The starting design was a 91-residue minibinder, set against a bacterial transcriptional regulator.

Target sequence: MTTAPQACERLLRPADVMRLLGIKKTKLYSCIKSGRIPEPQRLTSRSVCWPESSIKAIVEDIKTGQLVL

Starting design: SKNKKKKKIIRKKIKKALKEIKPRVSEELQEFLEDFINMFLEDDDEEEDLEEMEEIVDSMQDITEDKFPEDKEIIKEFFKKVKKIIKKVKN

This is the structural model for those sequences.
Amino acid sequence: MTTAPQACERLLRPADVMRLLGIKKTKLYSCIKSGRIPEPQRLTSRSVCWPESSIKAIVEDIKTGQLVL
Amino acid sequence: SKNKKKKKIIRKKIKKALKEIKPRVSEELQEFLEDFINMFLEDDDEEEDLEEMEEIVDSMQDITEDKFPEDKEIIKEFFKKVKKIIKKVKN
């Protein structure tokens, strides 16, 4: 993943998060329940999202052994 | 697919249940339920079996009760209905 300009924060849809973390929907929900993944934000009246930086922080914690999903 | 068709039926029935509780819950709780239900029923390639769907529903219930502790009774009522819908369609 190359660095993007600091001013652009990508918003990730549930499918993006599942793909990036390599998890399925059941694990996504259980991780939200346990606090290992933050609750999503409302994007529209019919959709939710996460800031990419929030998900990348989770990836980093996994890489350092500080988190197991 | 057969699972996609069942998921569409489940979506319709759950949306009806959401509409029925709307006058009994805050706008904040209604929106929270809508967001999580929409994510649960998103039209994607995932095929959840009955056990997986019930696990997701249990997690949604726990998340919702933690966020809205004063509404635990109506939250329990709603998710009991959701589980009933899923069991009927998937059996």

The binder sat on its second and third helices and the loop between them. From the second helix, Phe36 and Met39 met a largely nonpolar target surface that included Pro14, Tyr29, Ile32 and Val48, while Glu34 and Asp35 paired with the target's Arg42. The acidic loop faced the target's Arg13 and Lys25, and the third helix lay along its Thr26, Tyr29 and Lys33.

All structures and outcomes here came from computer prediction, with nothing measured at the bench. Each round made substitutions in the best design so far, the template, and was judged against it.

Round 1 changed the binder's Ile63 to Met, which was predicted to benefit binding. Ile63, in the third helix, had rested against the target's Ile32 and Lys33. Methionine kept those contacts and also reached Tyr29, plausibly because it is longer and more flexible. Elsewhere, the binder's Met39 gained contact with the target's Leu28, while its Phe32 slipped away from the target's Glu39. This design became the template.

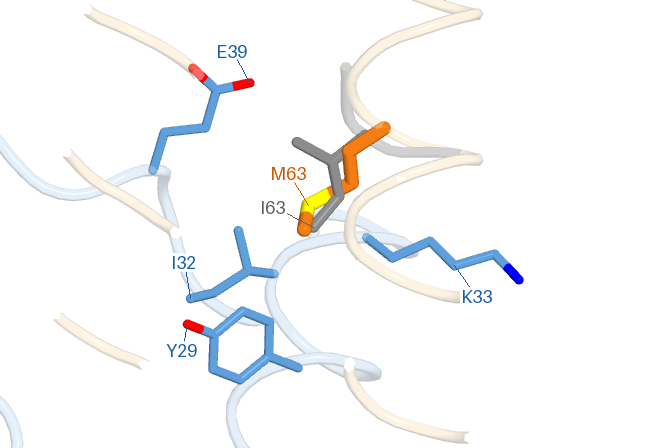
Ile63 to Met beside the target's Tyr29, Ile32 and Lys33, with the old side chain gray, the new one orange and target residues blue. The close-ups each come from a single predicted structure, whose polar contacts are dashed; the discussion ignores those that don't recur across predictions.

Round 2 combined Glu34 to Lys, Met39 to Lys and Asp44 to Glu. In the model, these left the binder far worse at binding, with no reliable placement on the target. Lys34 would bring a positive charge toward the target's Arg42, and Lys39 would put one among its Pro14, Leu28, Tyr29, Val48 and Trp50. Either seemed costlier than lengthening the acid that paired with the target's Lys25. The template stayed.

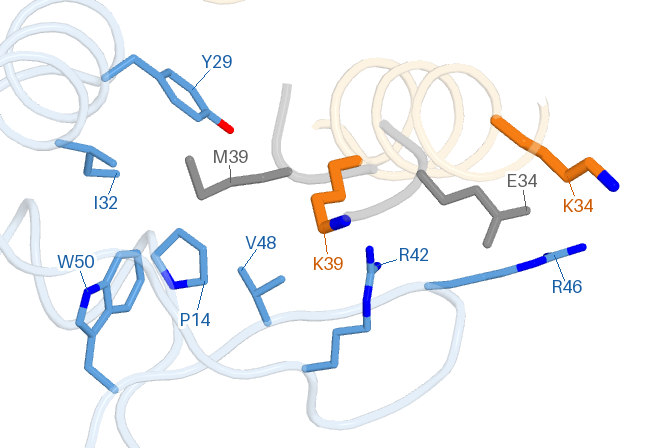
Met39 to Lys and Glu34 to Lys, with the target's Pro14, Tyr29, Arg42, Val48 and Trp50.

With round 3's Asp35 to Ser, the binder was predicted to hold the target about as tightly as before. Aspartate had lain against the target's Arg42 and Val48 and formed a salt bridge with the arginine; serine only grazed them. That bridge was apparently dispensable, perhaps because the binder's Glu34 still paired with Arg42. The substitution was not kept.

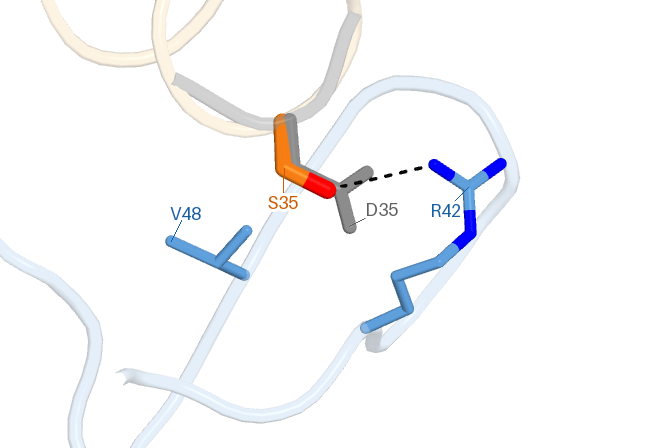
Asp35 to Ser beside the target's Arg42 and Val48.

Round 4 tried Glu31 to Tyr, Phe32 to Val and Glu52 to Gln, and predicted binding deteriorated. Tyr31 preserved the backbone hydrogen bond to the target's Arg42, and Gln52 still touched its Thr26, but Val32 lost even a faint contact with its Glu39. The binder's Phe36, itself unchanged, came away from the target's Tyr29, Ile32 and Pro40. The smaller valine may have stopped supporting that ring one helical turn away. The set was dropped.

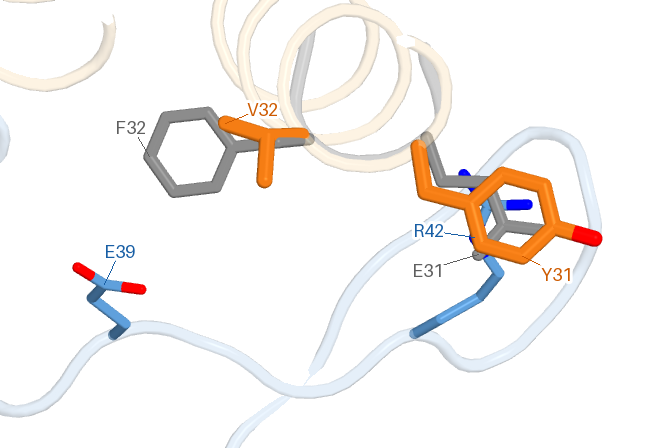
Glu31 to Tyr and Phe32 to Val, with the target's Glu39 and Arg42.

For round 5's Phe40 to Val, Glu48 to Phe and Glu55 to Asp, the computed verdict was sharply reduced binding, and the template stood. No dependable complex emerged. The backbone of Phe40 had hydrogen-bonded to the target's Lys25 and Tyr29, and valine, a poor helix former, might have disturbed it. Phe48 could not replace glutamate's salt bridge to Lys25, while Glu55 had only brushed the target's Thr26.

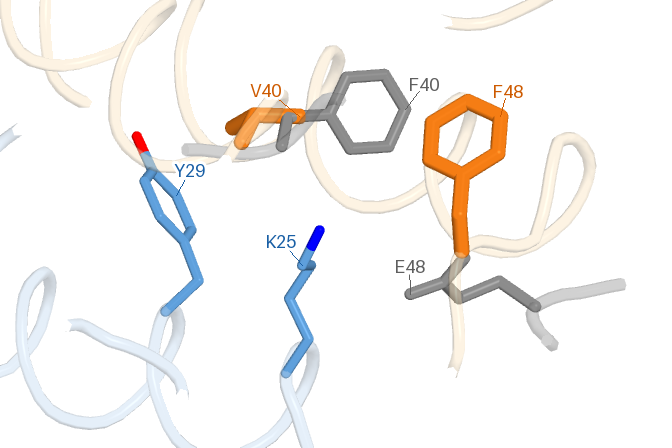
Phe40 to Val and Glu48 to Phe, near the target's Lys25 and Tyr29.

In round 6, Asp35 to Tyr, Glu42 to Tyr and Lys67 to Asn were predicted to be highly detrimental and were discarded. The model could not settle on a bound arrangement. The original residues had formed salt bridges with the target's Arg42, Arg13 and Glu39, respectively. Since serine had been tolerated at position 35, tyrosine's bulk or the other lost charges seemed likelier causes than losing that aspartate.

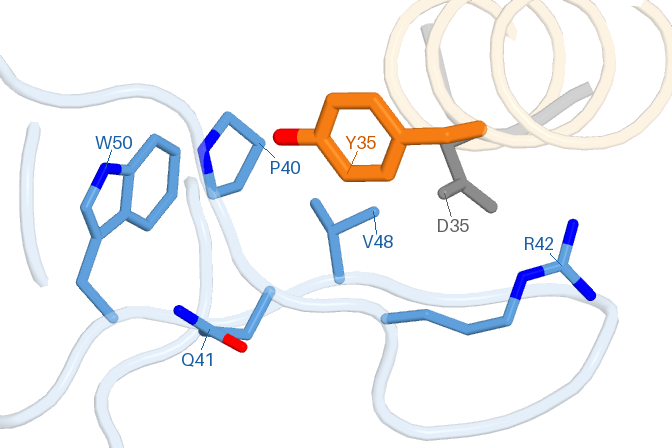
Asp35 to Tyr, overlaid on the earlier design's pose, with the target's Pro40, Arg42, Val48 and Trp50.

Round 7 brought Glu42 to Lys, Asp44 to Asn and Glu52 to Asp, leaving the binder much poorer at binding in the model. Its position became uncertain. Glu42 had paired with the target's Arg13, Asp44 with its Lys25, and Glu52 had touched its Thr26. Reversing one loop charge and erasing another probably suited this basic surface badly. None was retained.

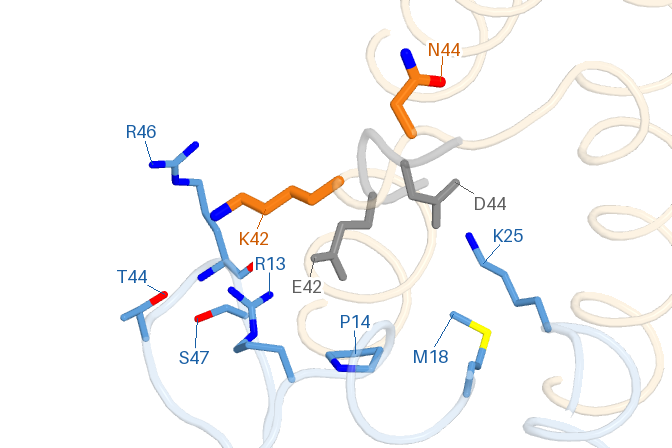
Glu42 to Lys and Asp44 to Asn, overlaid on the earlier design's pose, with the target's Arg13, Pro14, Met18 and Lys25.

With Phe40 to Tyr, Ile56 to Ala and Met63 to Arg in round 8, the binder was expected to bind far less tightly. There was no trustworthy structure to inspect. Alanine would remove much of Ile56's contact with the target's Lys25, Thr26 and Tyr29, and arginine would bring positive charge beside its Ile32 and Lys33. Tyr40's extra hydroxyl could also have contributed. The template was unchanged.

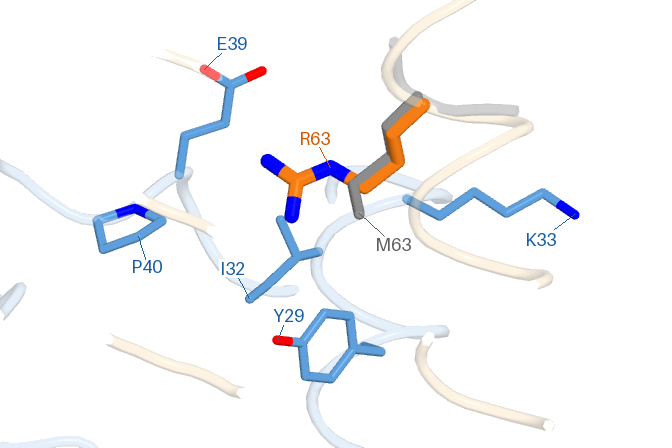
Met63 to Arg, overlaid on the earlier design's pose, with the target's Tyr29, Ile32 and Lys33.

Round 9 joined Lys19 to Arg, Asp35 to Ser and Phe36 to Gly, and predicted binding fell steeply. Position 19 had no lasting target contact either way, and Ser35 alone had been neutral, which pointed toward Gly36. The phenylalanine ring had covered the target's Tyr29, Ile32 and Pro40, whereas glycine, which also destabilizes helices, scarcely met Tyr29. The binder's Glu34 lost its bridge to the target's Arg42 as well. The variant was set aside.

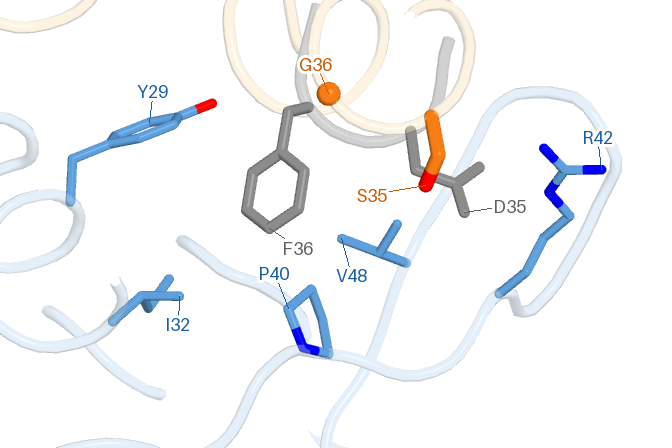
Asp35 to Ser and Phe36 to Gly, with the target's Tyr29, Ile32, Pro40, Arg42 and Val48.

The model's verdict on round 10, Met39 to Leu, Glu46 to Pro and Met60 to Lys, was greatly reduced binding. The binder found no convincing position, so the template remained. Branched leucine might not fit methionine's hollow, proline would lose Glu46's hydrogen bond to the backbone of the target's Lys25, and Lys60 would set a charge against its Tyr29. These effects could not be separated.

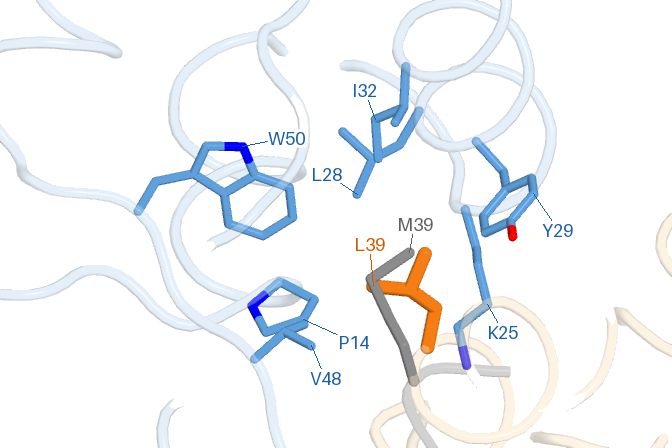
Met39 to Leu among the target's Pro14, Leu28, Tyr29, Val48 and Trp50.

Round 11's Lys7 to Gln, Asp35 to Gln and Ile56 to Gln were together predicted to be very harmful to binding. Gln7 removed a like charge near the target's Lys25, and Gln35 traded the target's Arg42 and Val48 for a hydrogen bond to its Pro40 backbone. Gln56 kept isoleucine's neighbors, though a polar amide may have suited them less. The binder's Met39 also lost its hold on the target's Lys25 and Leu28. Nothing was carried forward.

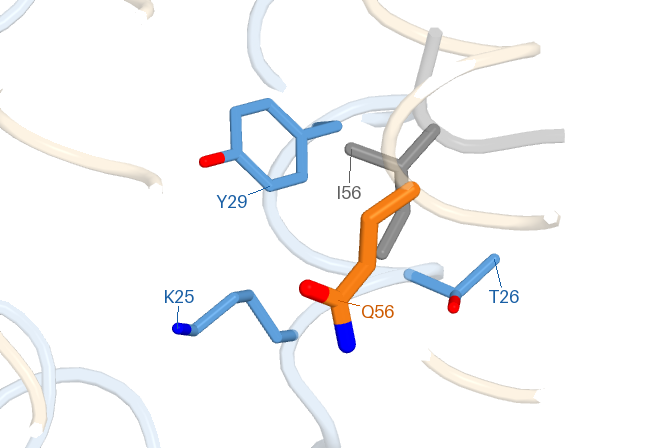
Ile56 to Gln beside the target's Lys25, Thr26 and Tyr29.

Round 12 made Arg11 to Ala, Phe32 to Tyr and Ser59 to Ile, which left the binder better at binding in the model. Position 11 stayed clear of the target. Tyr32 pressed against the target's Glu39 and hydrogen-bonded to it, where phenylalanine had hardly reached. Ile59 extended serine's contact with the target's Tyr29 to Ser30 and Lys33. The binder's Glu42 also gained a backbone hydrogen bond to the target's Lys25. Both the new hydroxyl and the larger nonpolar side chain plausibly helped, though neither was tested alone. All three entered the template.

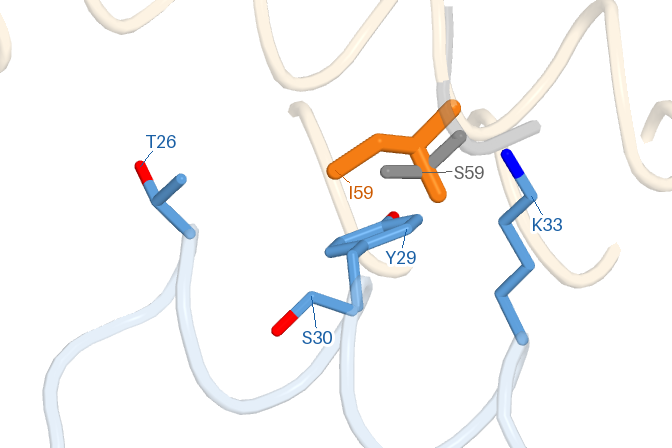
Ser59 to Ile beside the target's Thr26, Tyr29, Ser30 and Lys33.

With round 13's Tyr32 to Phe, Ile56 to Leu and Asp62 to Ser, predicted binding was much weaker. Phe32 gave up the hydrogen bond to the target's Glu39, and Ser62 the salt bridge to its Lys33. Leu56 touched the same residues as isoleucine, but the binder's Met39 and Glu42 lost their backbone bonds to the target's Lys25, suggesting a wider shift. The template stood.

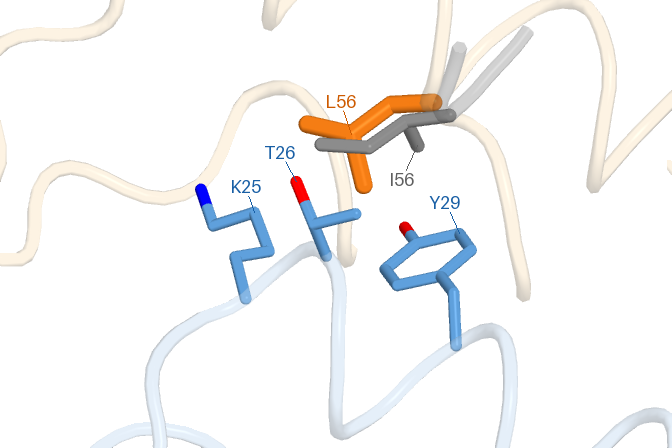
Ile56 to Leu beside the target's Lys25, Thr26 and Tyr29.

Round 14 tried Met39 to Ala, Phe40 to Tyr and Met60 to Val, and computed binding deteriorated badly. Alanine only skimmed the target's Pro14, Tyr29 and Val48, probably leaving the hollow unfilled. Tyr40 added contact with the target's Lys25 and Tyr29, and Val60 still met Tyr29. In the binder's loop, Asp43 took over Asp44's bridge to Lys25. The new contacts evidently did not compensate, and the set was dropped.

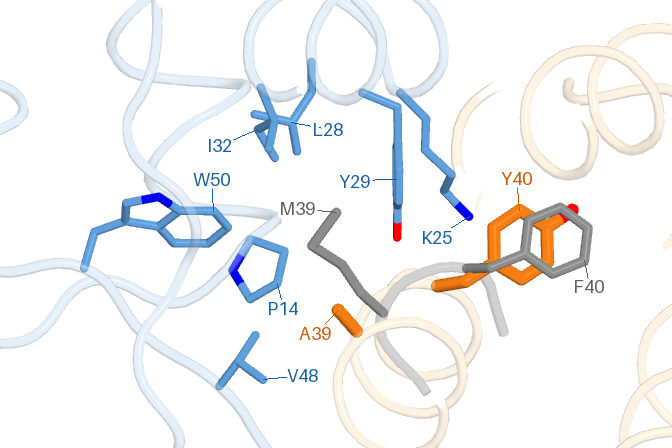
Met39 to Ala and Phe40 to Tyr, with the target's Pro14, Lys25, Leu28, Tyr29 and Val48.

The predicted verdict on round 15's Leu50 to Glu was essentially unchanged binding. Neither side chain at this third-helix position made lasting contact with the target, which likely explained the indifference. The template kept its leucine.

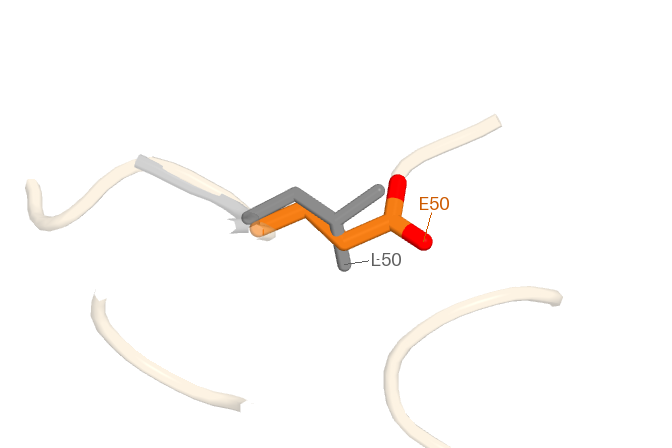
Leu50 to Glu, with no target residue near enough to draw.

In round 16, Glu31 to Lys was predicted to be roughly neutral and was not adopted. Both residues lay against the target's Arg42 and hydrogen-bonded to it through their backbone. A bond independent of the side chain may explain why reversing the charge mattered so little.

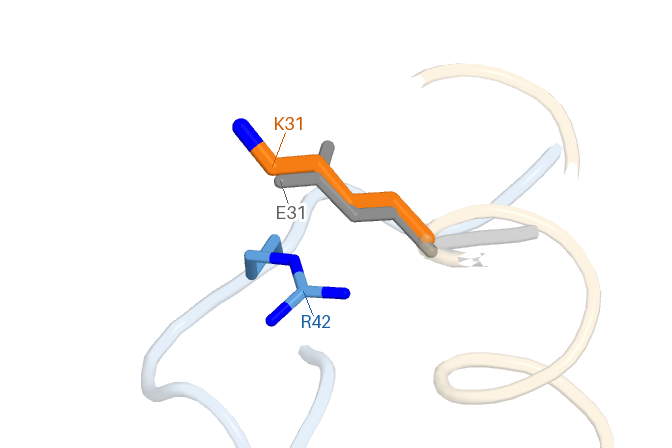
Glu31 to Lys beside the target's Arg42.

The best design was therefore that of round 12, carrying Arg11 to Ala, Phe32 to Tyr, Ser59 to Ile and Ile63 to Met. It was predicted to bind better than the start, with a confidently modelled interface.

Final design: SKNKKKKKIIAKKIKKALKEIKPRVSEELQEYLEDFINMFLEDDDEEEDLEEMEEIVDIMQDMTEDKFPEDKEIIKEFFKKVKKIIKKVKN

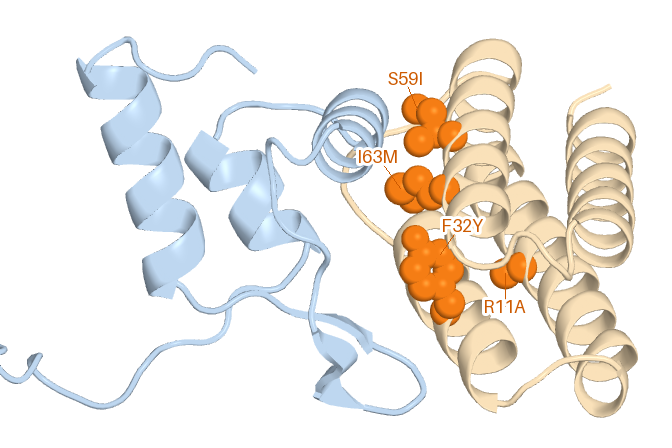
The whole final complex, with the target pale blue, the binder pale orange and side chains that differ from the start as orange spheres.

The predictions favored a nonpolar center built around the target's Tyr29. On the binder, that meant an aromatic ring at 36, methionine at 39 reaching toward the target's Pro14 and Val48, and Ile56, Ile59, Met60 and Met63 along the third helix. Of these, only Met63 had its benefit shown in isolation.

Around that center, they favored Tyr32 as a hydrogen-bond donor to the target's Glu39, and acids at binder positions 34, 42, 44, 48 and 62 facing the target's Arg42, Arg13, Lys25 and Lys33. Binder positions 31, 35 and 50 each tolerated a substitution. The changes to avoid appeared to be shrinking the central side chains, making them polar or charged, and stripping negative charge from the loop, although each of those warnings rested on substitutions made in combination.